Designing a helical minibinder against a Ramlibacter acyl carrier protein

The site on this Ramlibacter acyl carrier protein poses a problem of mixed chemistry. Its mostly helical surface sets small polar side chains beside exposed hydrophobic ones, with acidic and basic residues close by. A binder has to cover the hydrophobic parts while accommodating the polar groups, which give up contact with water as the surfaces meet.

The target sequence is MTTLQEAQASIRRVLRDHGRLTTDPEKLPADADLAQCGMTSNARVNVMLALEGEFEVEFPEYMVRRNVFRSIASIERALRELIAD

The starting binder, 93 residues long, is SNQEIDELKELLENAKKFVEEKMKSEKGVTEEDIDIIMKKALAAKIVLENMPRDEDMEEKRKKSIKILEDVLKGGKSAGEIIKALEEILEILN

The predicted pose of the binder on its target:
Amino acid sequence: MTTLQEAQASIRRVLRDHGRLTTDPEKLPADADLAQCGMTSNARVNVMLALEGEFEVEFPEYMVRRNVFRSIASIERALRELIAD
Amino acid sequence: SNQEIDELKELLENAKKFVEEKMKSEKGVTEEDIDIIMKKALAAKIVLENMPRDEDMEEKRKKSIKILEDVLKGGKSAGEIIKALEEILEILN
């Protein structure tokens, strides 16, 4: 399982592979709105699935409904919540 | 609105293709595949729920949400899920 110290790097890589963004995820501020950068609902599902595999977690429905995939920062916070004891 | 409908169609078409591919696979549709399908169905429902109210689209939106709710209840075969997705795509066409 990927460590929390590596979380942003993993998130940015997943976004590069699955996010279909118009901007290089390595260049995006952590709070940039990913939908404004081209991430569609289908891409968001693919990003979610990739993150679930990478971190061995499952995002609950309430997180999907709150759109925790809005930004790199919000994804990181959601992952920290799911992994924390 | 047209962008939201295009986004929804893409999601539904990808979900349909996913189910069709898994039906043809040696293992068939697994429990893990069902989980993926349900996540795609939920995403489509959320897109529909968040659409701005539009008088011309309201009946299409309600019908599509109801079909997705039925899929999300579980218990449908892969073929029934494909038929449900095709019905929504027809409604949106």
């Amino acid at each position: 399982m990927t460590t929390l110290q590596e979380a942003q790097a993993s998130i940015r890589r997943v976004l590069r592979d699955h996010g279909r963004l118009t901007t290089d995820p390595e260049k995006l501020p952590a709070d940039a709105d990913l939908a404004q950068c081209g991430m569609t609902s289908n891409a968001r599902v693919n990003v979610m699935l990739a993150l679930e595999g990478e971190f061995e977690v499952e995002f609950p429905e309430y997180m999907v409904r709150r759109n925790v995939f809005r930004s790199i920062a919000s994804i990181e916070r959601a992952l920290r919540e799911l992994i924390a004891d | 609105s047209n962008q939201e409908i295009d986004e929804l169609k893409e999601l539904l078409e990808n979900a349909k293709k996913f189910v069709e591919e898994k039906m043809k696979s040696e293992k068939g549709v697994t429990e893990e595949d069902i989980d993926i399908i349900m996540k795609k169905a939920l995403a489509a429902k959320i897109v529909l729920e968040n659409m701005p109210r539009d008088e011309d689209m309201e009946e299409k939106r309600k019908k599509s949400i109801k079909i997705l709710e039925d899929v999300l209840k579980g218990g449908k075969s892969a073929g029934e899920i494909i038929k449900a997705l095709e019905e929504i795509l027809e409604i949106l066409n």

All structures and changes in binding described here come from computation, not experiment. Each round mutates the working design, the best so far, and is compared with it. At the start, binder helix 1 lies against target Thr40, Ser41 and Asn42, while helix 2 runs from target Met48 and Leu49 across to Arg65. Mutations always refer to the binder.

Round 1 tries Leu11Thr, which ranks worse. In helix 1, leucine packs against target Asn42, whereas the shorter threonine only grazes Ser41 and Asn42. Even a polar neighbour offers surface to pack against, and losing that fit probably explains the result.

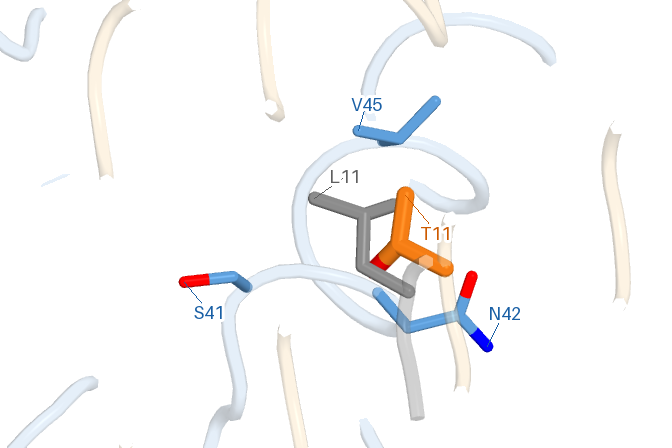
Leu11Thr beside target Ser41, Asn42 and Val45, with the old side chain in gray, the new one in orange and target residues in blue. The close-ups each come from a single predicted structure, whose polar contacts are dashed; the text goes by what most predictions agree on, which may be fewer bonds.

In round 2, Ile46Val comes out behind in the prediction. This helix 2 isoleucine rests on target Val64 and Arg65, but valine, one carbon smaller, reaches only Arg65. Binder Leu11 also loses its packing on target Asn42, so the cost may extend beyond the mutated position.

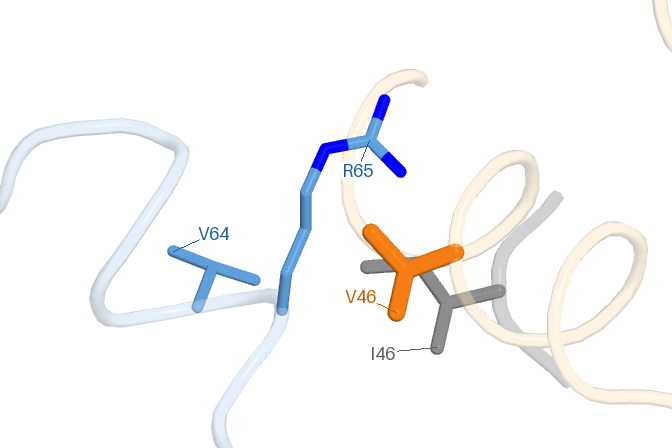
Ile46Val with target Val64 and Arg65.

Glu10Lys, in round 3, is expected to hurt binding. The helix 1 glutamate forms a salt bridge with target Arg20 and packs on Asn42, while lysine finds no lasting partner. Reversing the charge plausibly makes the side chain unsuitable for a place near arginine.

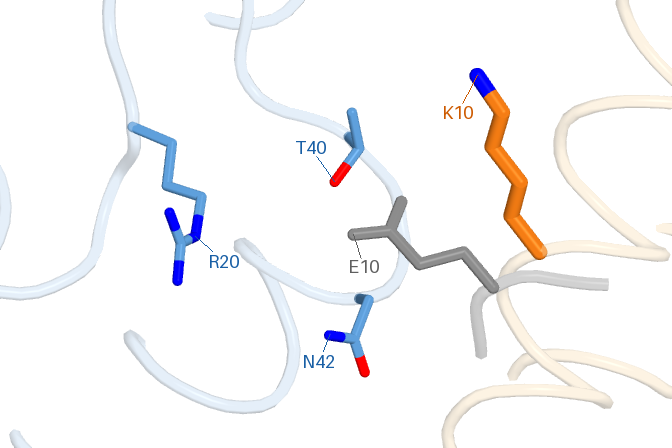
Glu10Lys with target Arg20, Thr40 and Asn42.

Round 4 brings Lys45Ala, which ranks better and enters the working design. The lysine in helix 2 places a positive charge near target Arg65. Alanine has no stable contact with the target, so the gain probably comes from relieving repulsion, perhaps helped by alanine's preference for helices.

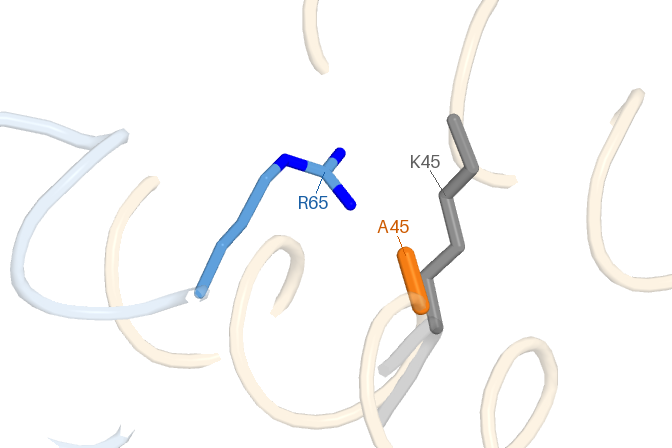
Lys45Ala near target Arg65.

With Glu7Asp in round 5, the design is predicted to bind better, and the mutation is kept. In helix 1, glutamate packs on target Thr40 and hydrogen-bonds to Ser41. Aspartate still bonds to that serine, but also packs against it and bonds to its backbone, while binder Glu10 gains a hydrogen bond to target Thr40. The shorter side chain seems to put the same charge at a more suitable distance.

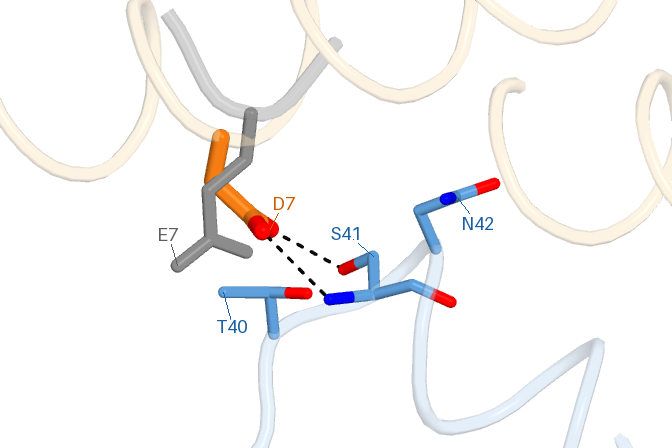
Glu7Asp with target Thr40, Ser41 and Asn42.

Round 6 tests Asp35Lys, which ranks about the same and is not kept. In helix 2, a like-charge approach to target Glu58 becomes a salt bridge, but binder Glu10 loses its hydrogen bond to target Thr40. The effects may cancel, or the new salt bridge may be worth little in competition with water.

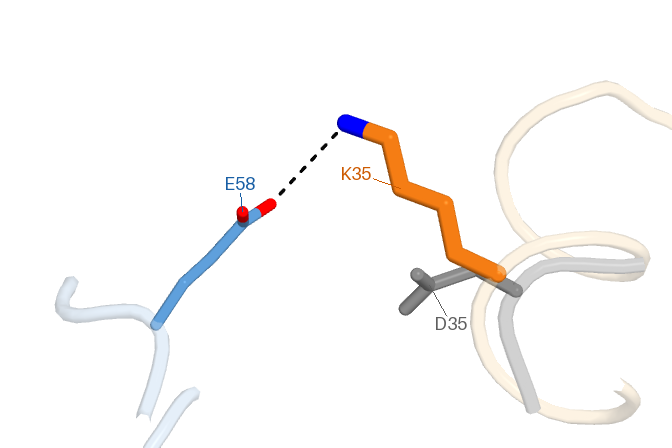
Asp35Lys near target Glu58.

Leu42Gln, in round 7, leaves predicted binding essentially unchanged, so leucine stays. Both side chains pack on target Glu61 from helix 2, suggesting that this position need not be hydrophobic. Binder Lys39 gains packing on target Leu49 and binder Lys40 gains a hydrogen bond to target Asn46, without a net benefit.

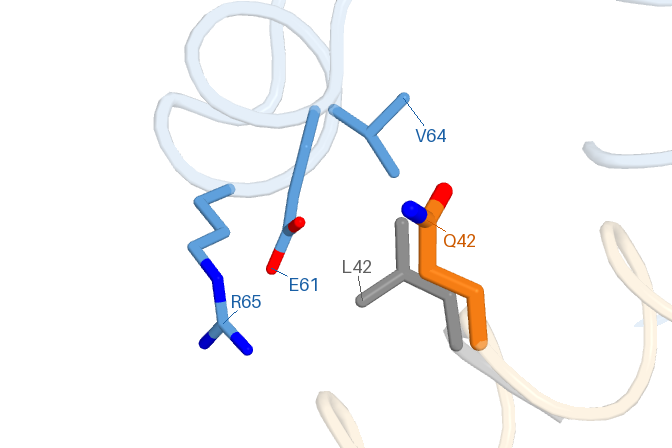
Leu42Gln with target Glu61, Val64 and Arg65.

In round 8, Leu11Phe ranks far worse. The ring keeps leucine's contact with target Asn42 and extends to Val45, but its helix 1 neighbours lose contacts: Asp7 its packing on target Ser41, Glu10 its hydrogen bond to Thr40, and Asn14 its packing on Asn42. The bulk probably disturbs the seating of the helix. Together with round 1, this suggests a narrow size preference.

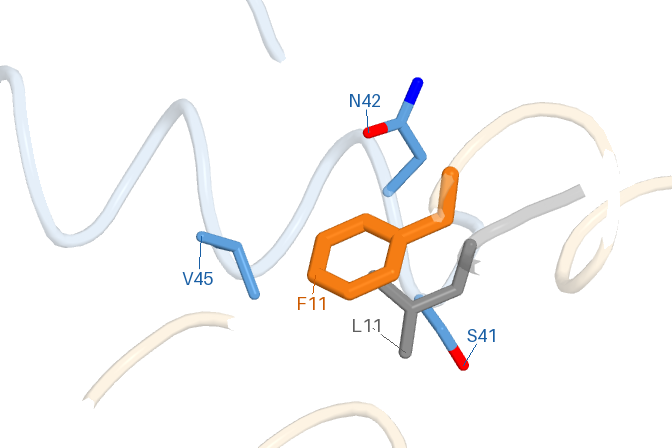
Leu11Phe with target Ser41, Asn42 and Val45.

Round 9 combines Met23Glu + Arg53Pro, and the prediction hardly moves. Position 23 lies in helix 1 and position 53 in a loop, and neither holds a contact with the target before or after. The pair is dropped.

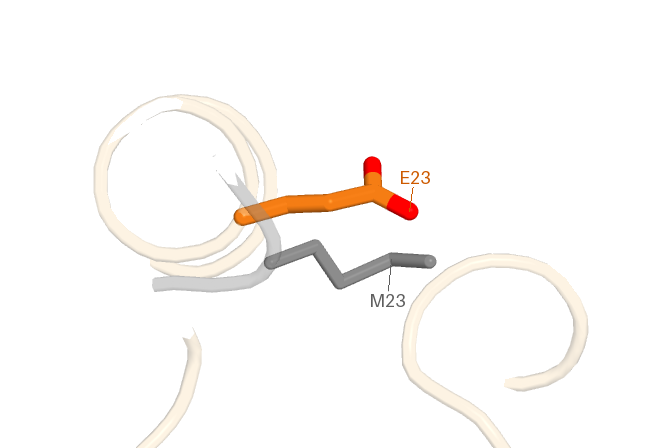
Met23Glu, with no target residue close enough to draw.

Lys39Leu comes out behind in the prediction in round 10. This helix 2 lysine packs on target Met48 and uses its charged tip for a salt bridge with Glu52. Leucine packs more widely, on target Val45, Met48 and Leu49, but cannot form the bridge, and binder Glu10 loses its bond to target Thr40. The extra hydrophobic contact apparently fails to cover those losses.

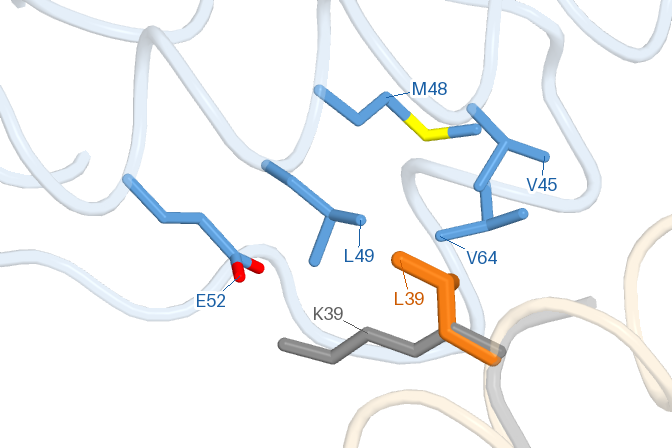
Lys39Leu with target Val45, Met48, Leu49, Glu52 and Val64.

For round 11 the mutation is Glu49His, and it is predicted to bind worse. Glutamate in helix 2 forms a salt bridge with target Arg65, whereas the largely neutral histidine makes no persistent contact. As in round 4, the charge facing this arginine appears to matter.

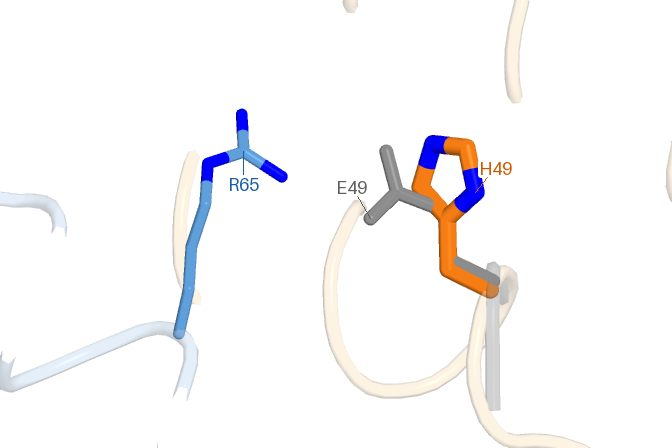
Glu49His near target Arg65.

Round 12 introduces Lys39Gly, which ranks far worse. Both the packing on target Met48 and the salt bridge with Glu52 disappear. The binder adopts a different pose, in which glycine merely brushes target Phe59, Pro60, Glu61 and Val64. Leucine retains packing here and costs less, which suggests that both the stem and the charge of lysine contribute, although glycine may also destabilize the helix.

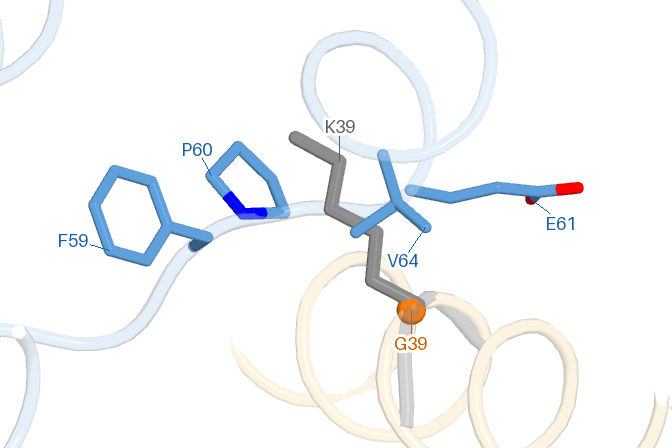
Lys39Gly with target Phe59, Pro60, Glu61 and Val64, the old binder laid onto the new pose.

Ala43Glu + Glu49Arg, both in helix 2, fall far behind in the prediction in round 13. Ala43 only skims target Val45, while glutamate there packs on Ser41, Arg44 and Val45 and forms a salt bridge with Arg44. At position 49, arginine turns attraction to target Arg65 into repulsion. Binder Asp7 loses its bonds and packing with target Ser41 and rests on Thr40 instead, while binder Asn14 gains a hydrogen bond to target Asn42. The charge clash and crowding near Ser41 could each contribute, and this round cannot separate them.

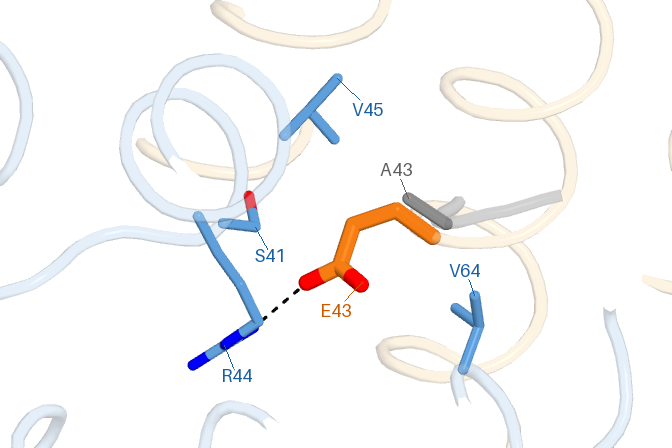
Ala43Glu with target Ser41, Arg44, Val45 and Val64.

In round 14, Ala15Phe + Asp56Glu rank better, and both join the working design. Neither position 15 in helix 1 nor position 56 in helix 3 has a sustained target contact before or after, though binder Leu11 gains packing on target Ser41. A change in the binder's internal packing is possible, but the contacts do not establish the cause or which mutation is responsible.

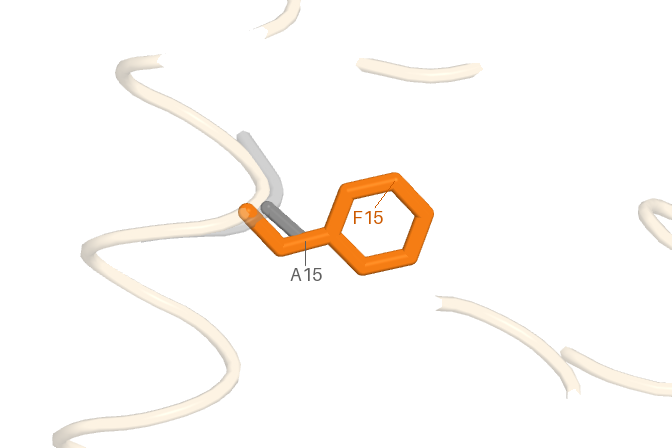
Ala15Phe, with no target residue near enough to be shown.

Round 15 pairs Leu11Lys + Ile36Leu, which are expected to hurt binding greatly. Beforehand, Leu11 packs on target Ser41 and Asn42, and Ile36 in helix 2 packs on target Leu49. The variant cannot be placed reliably on the target, so its contacts are unknown. A charge at the sensitive position 11 is a plausible cause, but the altered branching at 36 may matter too.

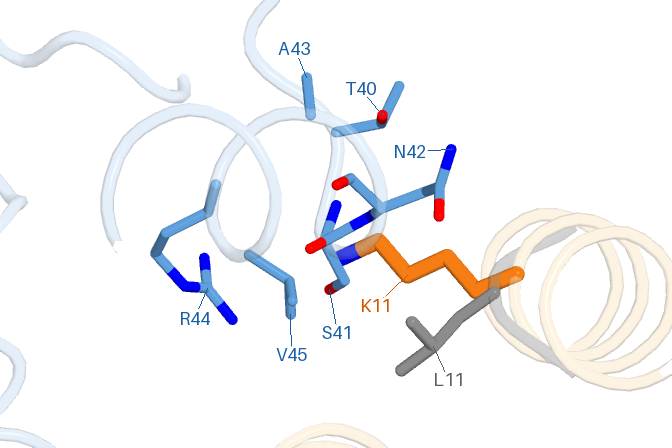
Leu11Lys with target Thr40 through Val45, the variant laid onto the earlier design's pose.

With Ile36Phe + Leu42Ile in round 16, the design ranks far worse. The original helix 2 residues pack on target Leu49 and Glu61 respectively, and the variant yields no trustworthy binding arrangement. The ring at 36 may be too large, or isoleucine's branch near the backbone may fit poorly at 42, but neither is tested alone.

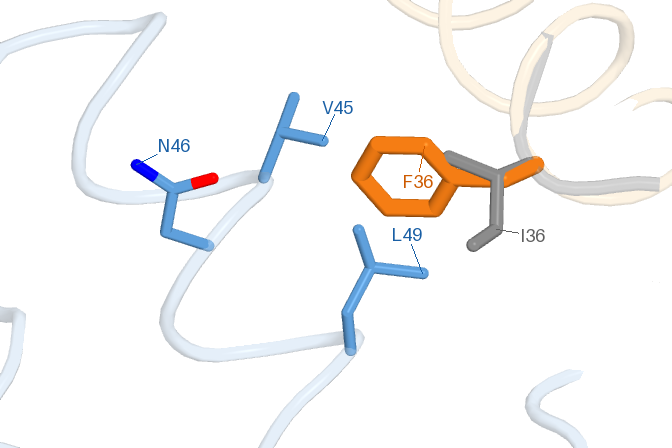
Ile36Phe with target Val45, Asn46 and Leu49, the variant overlaid on the earlier design's pose.

The best design overall is that of round 14, carrying Glu7Asp + Ala15Phe + Lys45Ala + Asp56Glu. It ranks far better than the start, and its interface is modelled with confidence.

Its sequence is SNQEIDDLKELLENFKKFVEEKMKSEKGVTEEDIDIIMKKALAAAIVLENMPRDEEMEEKRKKSIKILEDVLKGGKSAGEIIKALEEILEILN

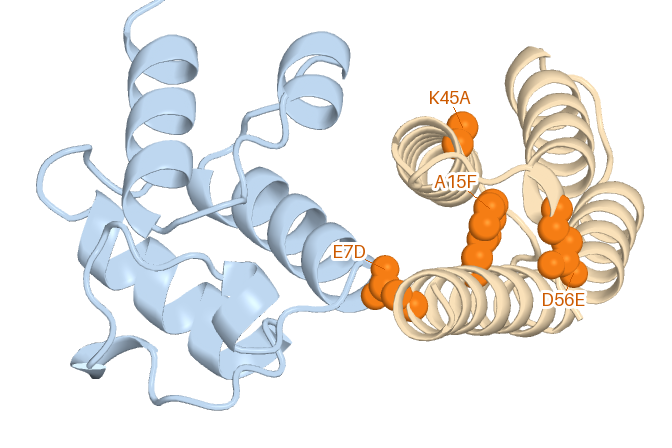
The final complex, with the target in pale blue, the binder in pale orange and side chains that differ from the start as orange spheres.

Along binder helix 1, the predictions favor a close fit to target Thr40, Ser41 and Asn42. That means a short hydrogen-bond acceptor at 7, as in aspartate, glutamate rather than lysine at 10, and a medium-sized leucine at 11, with Asn14 packing alongside. Phe15 and Glu56 are favored as a pair, away from direct contact.

Along helix 2, they favor lysine at 39, packing on target Met48 and pairing with Glu52 and Glu58. Isoleucine at 46 covers target Val64 and Arg65, while an acid at 49 and neutral alanine at 45 suit that arginine's charge. Ile36 against target Leu49 is prudent to retain, though it is only varied in pairs. Position 35 tolerates lysine, and 42 tolerates glutamine. The predictions argue against positive charge near target Arg65, shrinking or enlarging Leu11, trimming Lys39 or Ile46, and gaining new contacts at the expense of existing hydrogen bonds and salt bridges.